A lysine on one of the target's helices sits at the middle of this binding site, where the starting nanobody meets it with a pair of aspartates and a phenylalanine ring. The target is a stress-response A/B barrel domain-containing protein from Pseudomonadota.

Target: MIRHVVLIRFRSDMSEAQISAIFNELHELEGRLPGLRAITSGRSKSPEKMERGYMHGFVADFDDWDALQAYQDDLQHQNVGAKLVASAESGKEGILCFDIEVIDRAD

Starting nanobody: QVQLVESGGGLVRTGGSLRLSCAASGSTGIIMFAKWYRQAPGLQREWIATIFGDGDVFYASSVEGRFTGSRENEETVYLYLNNLEPEDTAVYYCEVLFGYDEDSYWGQGTQVTVSS

Structure prediction before any mutation:
Amino acid sequence: MIRHVVLIRFRSDMSEAQISAIFNELHELEGRLPGLRAITSGRSKSPEKMERGYMHGFVADFDDWDALQAYQDDLQHQNVGAKLVASAESGKEGILCFDIEVIDRAD
Amino acid sequence: QVQLVESGGGLVRTGGSLRLSCAASGSTGIIMFAKWYRQAPGLQREWIATIFGDGDVFYASSVEGRFTGSRENEETVYLYLNNLEPEDTAVYYCEVLFGYDEDSYWGQGTQVTVSS
């Protein structure tokens, strides 16, 4: 399983309603893209307060790397991606992507 | 070489309307987003609206309900300014990102002057 983690530093002139609208469009991909298992999204409420300005994010889980590639190639996802770049502080520099292969640990 | 041209500015009285346009020349692709900003003398540049490739539009609270953004085609966007007030006097700029270009493009601006 591939876990795709995206953290966003939204511009200060973005409202929470506008941010939520972008995430709602992202959630519309669930059930449509083969191999996309789930998307979860939200605002950080971490008591540690170590977000470094990346107050919002989402996690998308995929069956494999091919499913992640299909997501990256999807036009609806690319449209959502453009909204994230347009809405992020400093454009792409305000978006942190982190992809991991989920590792089962045996004791 | 891509260049953006804003047009449609001018002098209008309070309560009037204008249509600004932002059009690419030397175009390379479709608009992924277009942002409108304005800058009055001595003030910082203010974001006004973002028009996305799918036609969705986000507005700053200062102009919501009075300004309307729309996409004309793959190379041109509009900003309709309604119920203009003297405080709307500024140079209006567009910033556009095409396709998956790394950098956006800026126009030279169009002056809007609202007389009281």
């Amino acid at each position: 399983m591939i876990r795709h983690v995206v953290l966003i530093r939204f511009r200060s002139d973005m409202s929470e309603a506008q941010i939520s609208a972008i995430f709602n469009e992202l959630h519309e991909l669930e059930g449509r893209l083969p191999g996309l298992r789930a998307i979860t999204s939200g605002r950080s409420k971490s008591p540690e307060k170590m977000e470094r300005g990346y107050m919002h994010g989402f996690v998308a889980d995929f069956d494999d790397w091919d499913a992640l590639q299909a997501y990256q190639d999807d036009l609806q996802h690319q449209n959502v991606g453009a909204k994230l770049v347009a809405s992020a502080e400093s454009g792409k520099e305000g978006i942190l992507c982190f992809d991991i292969e989920v590792i089962d640990r045996a004791d | 070489q891509v260049q953006l041209v804003e047009s449609g500015g001018g002098l209008v009285r309070t309560g009037g309307s204008l249509r600004l346009s932002c059009a690419a020349s030397g175009s390379t692709g479709i608009i992924m987003f277009a942002k409108w900003y304005r800058q009055a003398p001595g003030l910082q540049r203010e974001w006004i609206a973002t028009i996305f490739g799918d036609g969705d539009v986000f507005y700053a609270s200062s102009v919501e309900g009075r300004f309307t953004g729309s996409r004309e085609n793959e190379e041109t966007v509009y900003l309709y300014l309604n119920n203009l007030e003297p405080e709307d006097t500024a140079v209006y700029y567009c910033e556009v990102l095409f396709g998956y270009d790394e950098d956006s493009y800026w126009g030279q601006g169009t002056q809007v002057t609202v007389s009281s």

Numbering runs sequentially along each chain, with no antibody scheme. That lysine is target K83, and its partners are D54, D56 and F52 in the binder's CDR2 loop. Nearby, binder F33 and K35 in CDR1 rest against target A86, while framework W47 touches target D13.

Every structure here is computed, and every verdict on binding comes from assessing a modelled interface, with nothing measured. Each design is made from, and compared with, the best so far: the incumbent.

## Design 1: Positions 33 and 52

What do F33->M in CDR1 and F52->Y in CDR2 do together?

Prediction: They weaken binding greatly. The original rings lie against target A86 and K83, respectively, and the variant has no reliable pose. This design cannot separate the lost ring from the added hydroxyl.

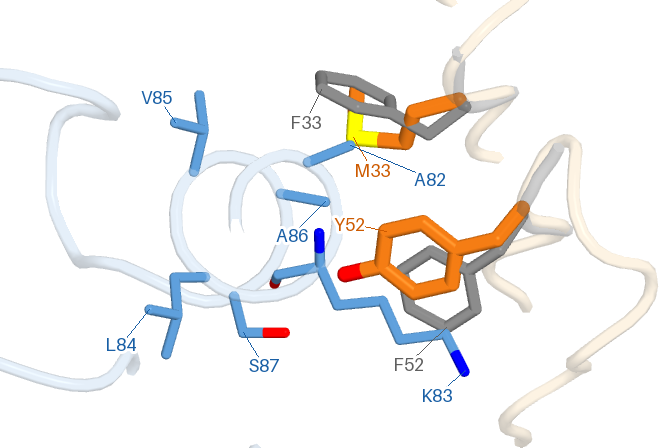
F33->M and F52->Y overlaid on the earlier pose near target K83 and A86, with old side chains gray, new ones orange and target residues blue. Throughout, dashed lines are the polar contacts of just the one model drawn; the text counts only contacts that most of the models share.

## Design 2: Glutamine at 52

How does F52->Q fare?

Prediction: Binding is much weaker. No dependable pose emerges, plausibly because a flexible, polar amide replaces the flat face that covered the hydrocarbon stem of target K83.

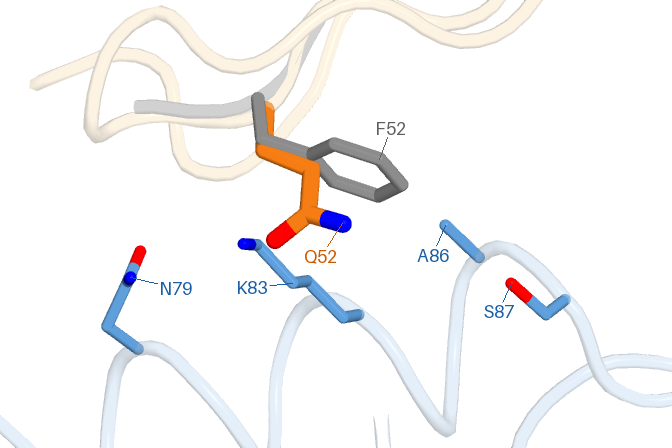
F52->Q overlaid on the earlier pose near target K83 and A86.

## Design 3: Tyrosine at 52

What about F52->Y by itself?

Prediction: This swap sharply weakens binding. The ring survives, yet the model cannot place the binder with confidence, suggesting that the spot beside target K83 dislikes extra length or polarity. This swap alone could account for design 1.

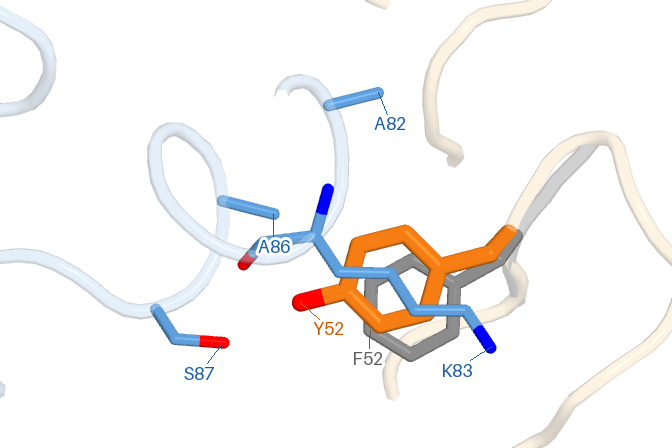
F52->Y overlaid on the earlier pose near target K83, A86 and S87.

## Design 4: Tyrosine at 33

What does the same hydroxyl do in CDR1, as F33->Y?

Prediction: Binding is essentially unchanged. Tyrosine rests on target A86 just as phenylalanine does, so this position appears to have room for the hydroxyl. The incumbent keeps F33.

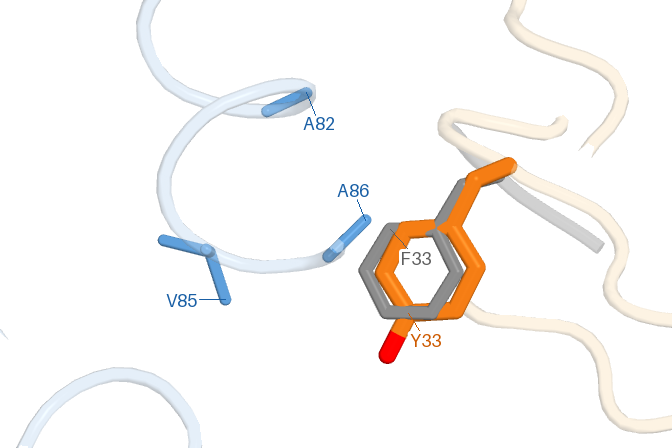
F33->Y beside target A82, V85 and A86.

## Design 5: Swaps across the loops

What follows from F33->R in CDR1, F58->I and Y59->F in CDR2, and L97->F in CDR3?

Prediction: Binding weakens greatly, with no trustworthy pose. In the incumbent, F33 covers target A86, F58 lies across target M14, Q18 and I22, Y59's backbone bonds to Q18, and L97 has no lasting contact. Losing the rings at 33 and 58 is a likely cause, though neither is isolated.

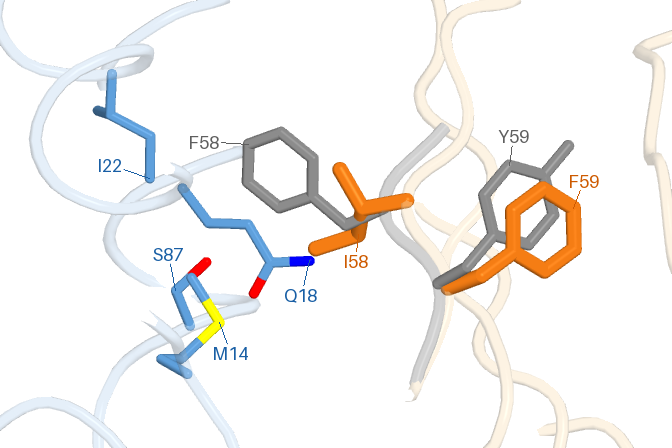
F58->I and Y59->F overlaid on the earlier pose near target M14, Q18 and I22.

## Design 6: Tryptophan at 52

How does a larger ring, F52->W, compare?

Prediction: It weakens binding severely. The pose becomes uncertain, perhaps because the indole is too bulky for phenylalanine's place against target K83.

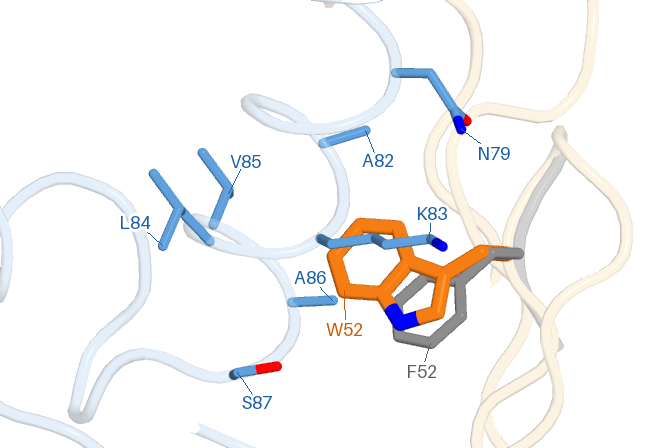
F52->W overlaid on the earlier pose near target K83 and A86.

## Design 7: Positions 52 and 100

What happens with F52->R and, in CDR3, Y100->N?

Prediction: Expect far weaker binding. No convincing pose remains. Y100 only grazes target Q78, so suspicion falls on the arginine, which would bring positive charge alongside target K83.

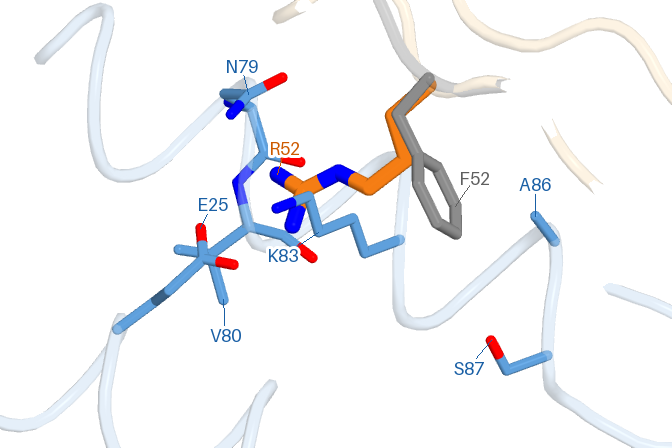
F52->R overlaid on the earlier pose near target E25, N79 and K83.

## Design 8: Positions 59 and 103

What comes of Y59->F in CDR2 with D103->E in CDR3?

Prediction: The pair strengthens binding, and both swaps enter the incumbent. Position 59 keeps its hydrogen bond to target Q18, which uses the binder's backbone and needs no hydroxyl. Neither acid at 103 holds a steady contact. The contacts leave the gain unexplained.

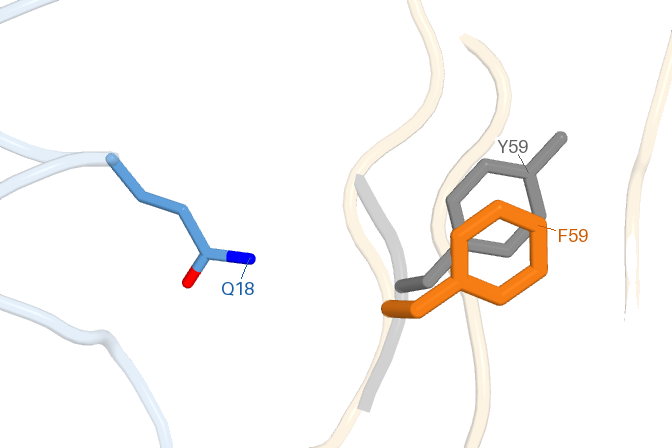
Y59->F beside target Q18.

## Design 9: Lysine at 99

What does G99->K do in CDR3?

Prediction: It strengthens binding and is carried forward. Glycine has no lasting contact, and lysine only brushes target Q78. Elsewhere, however, binder F33 now reaches target V85 and F52 reaches A86. Replacing a flexible glycine may settle the loop and seat those rings more fully on the helix.

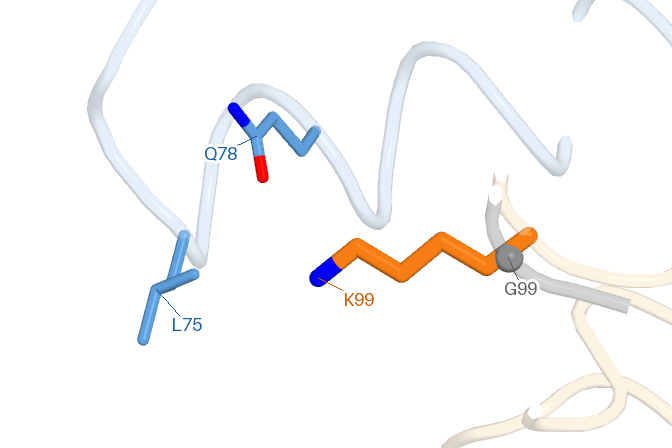
G99->K near target L75 and Q78.

## Design 10: Swaps in CDR1 and CDR2

How do F33->N, D54->E, F58->M and F59->W fare together?

Prediction: Binding is greatly weakened, and the pose is unresolved. The swaps remove the rings over target V85 and A86 and over M14, Q18 and I22, lengthen the acid serving N79 and K83, and enlarge the residue whose backbone bonds to Q18. No single cause can be picked out.

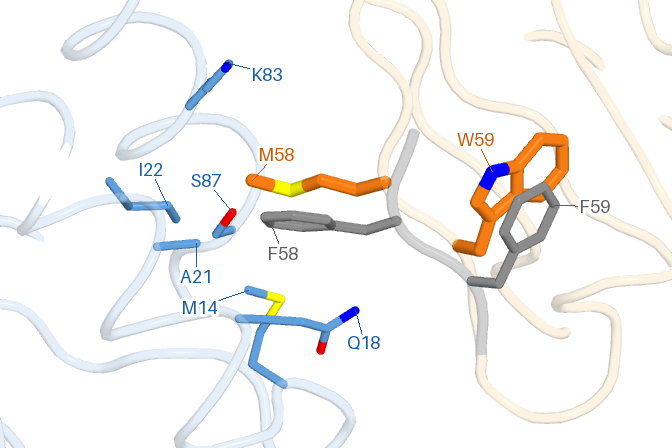
F58->M and F59->W near target M14, Q18 and I22.

## Design 11: Tryptophan at 54

What is the effect of D54->W in CDR2?

Prediction: Binding weakens substantially. Aspartate forms a salt bridge with target K83 and a hydrogen bond with N79, despite the like charge of nearby E25. Tryptophan gives up both bonds and simply lies against N79, A82 and K83.

Binder F52 gains contact with A82, and D56 and F58 press on K83, although F58 leaves Q18. The added packing and relief from E25 apparently cannot repay the lost polar bonds.

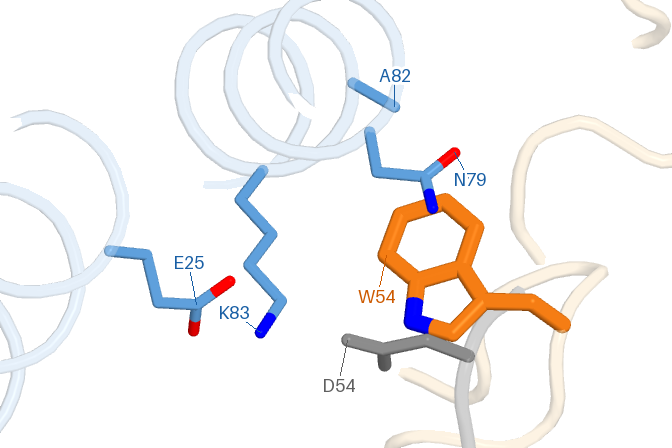
D54->W beside target E25, N79, A82 and K83.

## Design 12: Tryptophan at 52 revisited

With the updated incumbent, what does F52->W do?

Prediction: It weakens binding. Tryptophan still touches target K83 and A86, but the binder shifts. Its F33 leaves V85, and its K35 loses both packing on A86 and a hydrogen bond to that residue's backbone.

In exchange, K35 forms a salt bridge with target D13, and binder Y37 hydrogen-bonds to R11 and D13. The larger ring seems to pry the binder from a better seat on the helix.

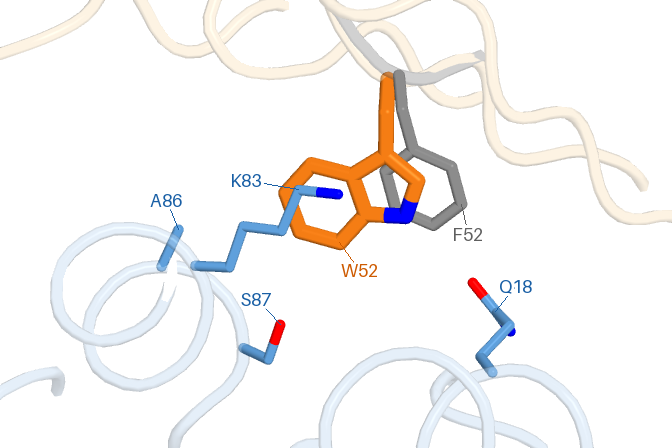
F52->W near target K83 and A86, with the old binder overlaid on the new pose.

## Design 13: Around the edges

What about M32->Q in CDR1, F59->Y in CDR2, and L97->F and F98->N in CDR3?

Prediction: Together they strengthen binding, and all join the incumbent. Position 32 still rests on target A82, 59 keeps its backbone bond to Q18, 97 still skims V85, and 98 remains without a steady partner. These unchanged contacts offer no explanation, and no one swap earns the credit.

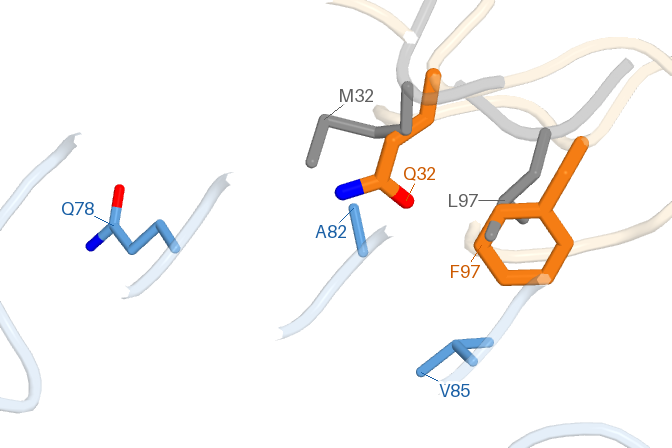
M32->Q and L97->F near target Q78, A82 and V85.

## Design 14: Swaps in CDR2 and CDR3

What do T50->S, Y59->A, F97->L and E102->R do?

Prediction: They weaken binding drastically, leaving no credible pose. In the incumbent, T50 lightly touches target R11 and A86, Y59 bonds to Q18, F97 skims V85, and E102 forms a salt bridge with target K92. Turning that attraction into repulsion is a plausible cause, but it is not tested alone.

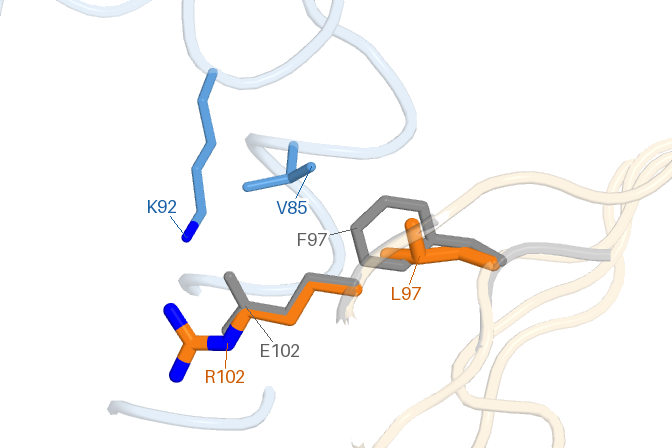
E102->R and F97->L overlaid on the earlier pose near target V85 and K92.

## Design 15: Across the central contacts

How does the binder respond to F33->I, K35->Q, D54->E and F58->L?

Prediction: Binding falls steeply, and the model finds no firm placement. Branched chains replace the rings on target V85 and I22, the lysine bonding to A86's backbone goes, and the acid facing K83 grows longer. Keeping broadly similar chemistry may not preserve the fit, even with less positive charge near target R11.

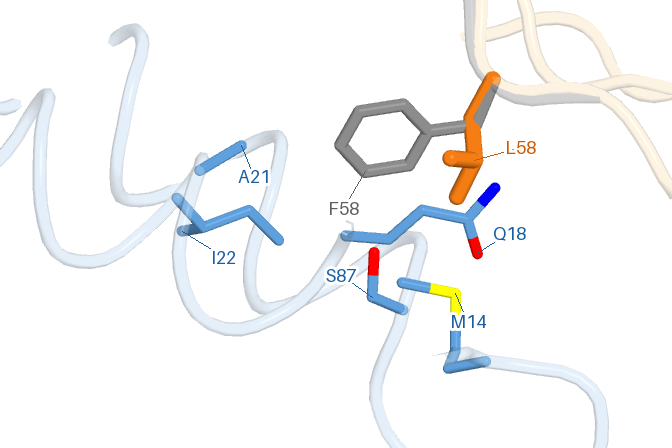
F58->L overlaid on the earlier pose near target M14, Q18 and I22.

## Design 16: Positions 28 and 29

What follows from T28->N and G29->V in CDR1?

Prediction: Binding stays about level. Neither position keeps in touch with the target before or after, which likely explains the indifference. The incumbent stands.

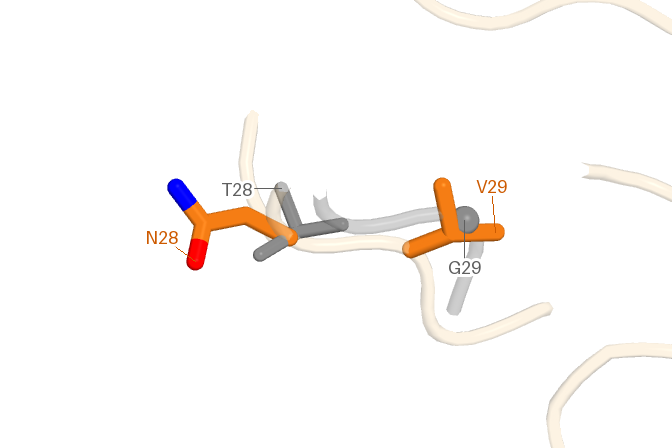
T28->N and G29->V, with no target residue close enough to draw.

## Design 17: Positions 30 and 53

And I30->F in CDR1 with G53->A in CDR2?

Prediction: Binding hardly changes, so neither swap is kept. Old and new residues alike lack steady target contacts, and the added hydrophobic bulk seems to find nothing to cover.

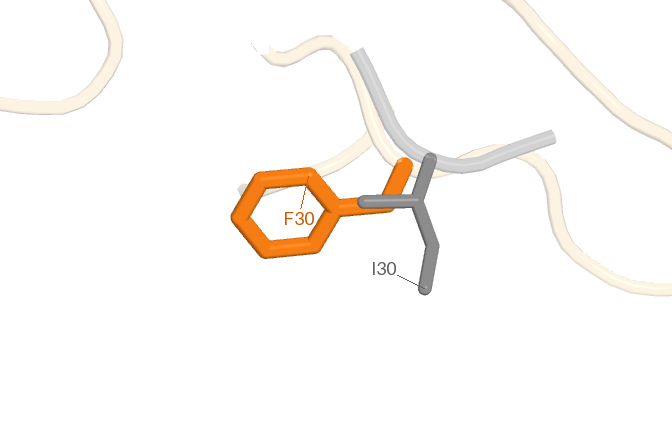
I30->F, with no target residue close enough to draw.

## Design 18: Glutamine at 52 revisited

How does F52->Q behave in the current incumbent?

Prediction: It again weakens binding greatly. Without the ring spanning target K83 and A86, no reliable pose appears. The accumulated swaps evidently cannot compensate.

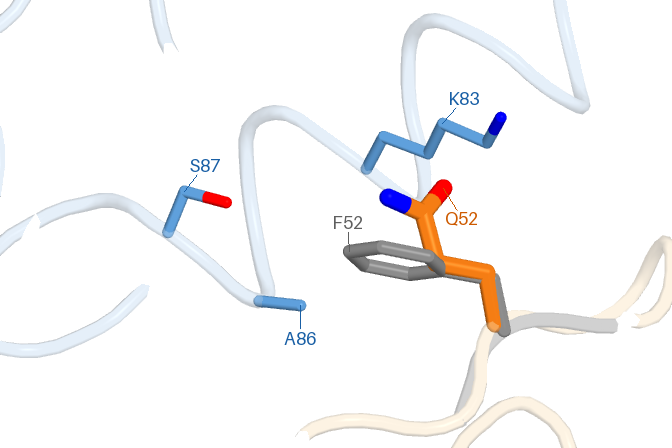
F52->Q overlaid on the earlier pose near target K83, A86 and S87.

## Design 19: Rings and acids

What is the combined effect of F52->Y, D54->N, Y59->H and E102->Q?

Prediction: Binding is far weaker, with the pose in doubt. The amides remove the charges that pair with target K83 and K92, while histidine could in principle retain the backbone bond to Q18. F52->Y was already damaging alone, so the cost of the lost charges cannot be separated out.

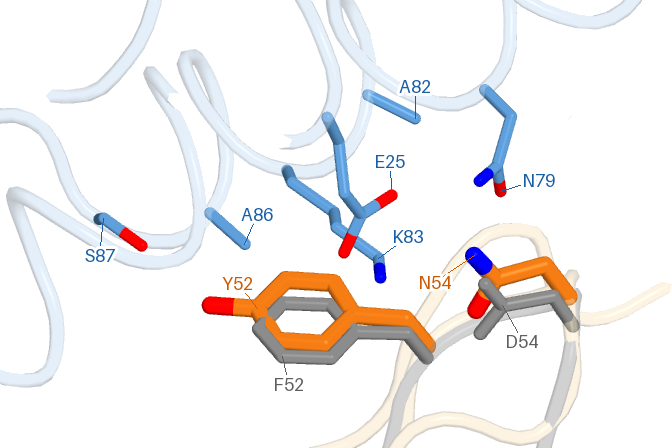
F52->Y and D54->N overlaid on the earlier pose near target N79, K83 and A86.

## What this target wants

Design 13 is the best overall, predicted to bind far more strongly than the start, with a confidently modelled interface. It carries M32->Q, L97->F, F98->N, G99->K and D103->E, with position 59 back to tyrosine.

Best design: QVQLVESGGGLVRTGGSLRLSCAASGSTGIIQFAKWYRQAPGLQREWIATIFGDGDVFYASSVEGRFTGSRENEETVYLYLNNLEPEDTAVYYCEVFNKYDEESYWGQGTQVTVSS

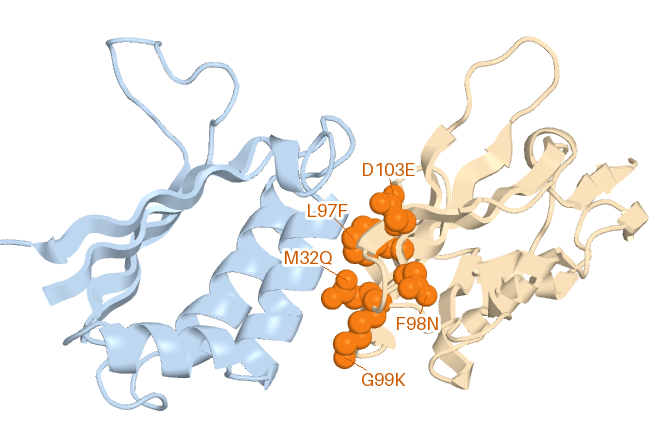
The whole final complex, target pale blue and binder pale orange, with side chains that differ from the start as orange spheres.

The predictions favor phenylalanine at binder position 52, against target K83 and A86, and aspartate at 54, bonding to K83 and N79. Binder D56 and E102 add salt bridges to target K83 and K92, and K35 bonds to A86's backbone, though none is tested alone.

The favored designs also keep a ring at 33 over target V85 and A86, where tyrosine was tolerated early on, and phenylalanine at 58 across M14, Q18 and I22. Replacements for these rings appear only in combinations, so that evidence is softer. Position 59 works through its backbone and accepts tyrosine or phenylalanine.

The predicted gains come from around this core, most clearly from lysine at 99. The predictions argue against a larger or more polar side chain at 52, against trading the acid at 54 for bulk, and against changing several central contacts at once.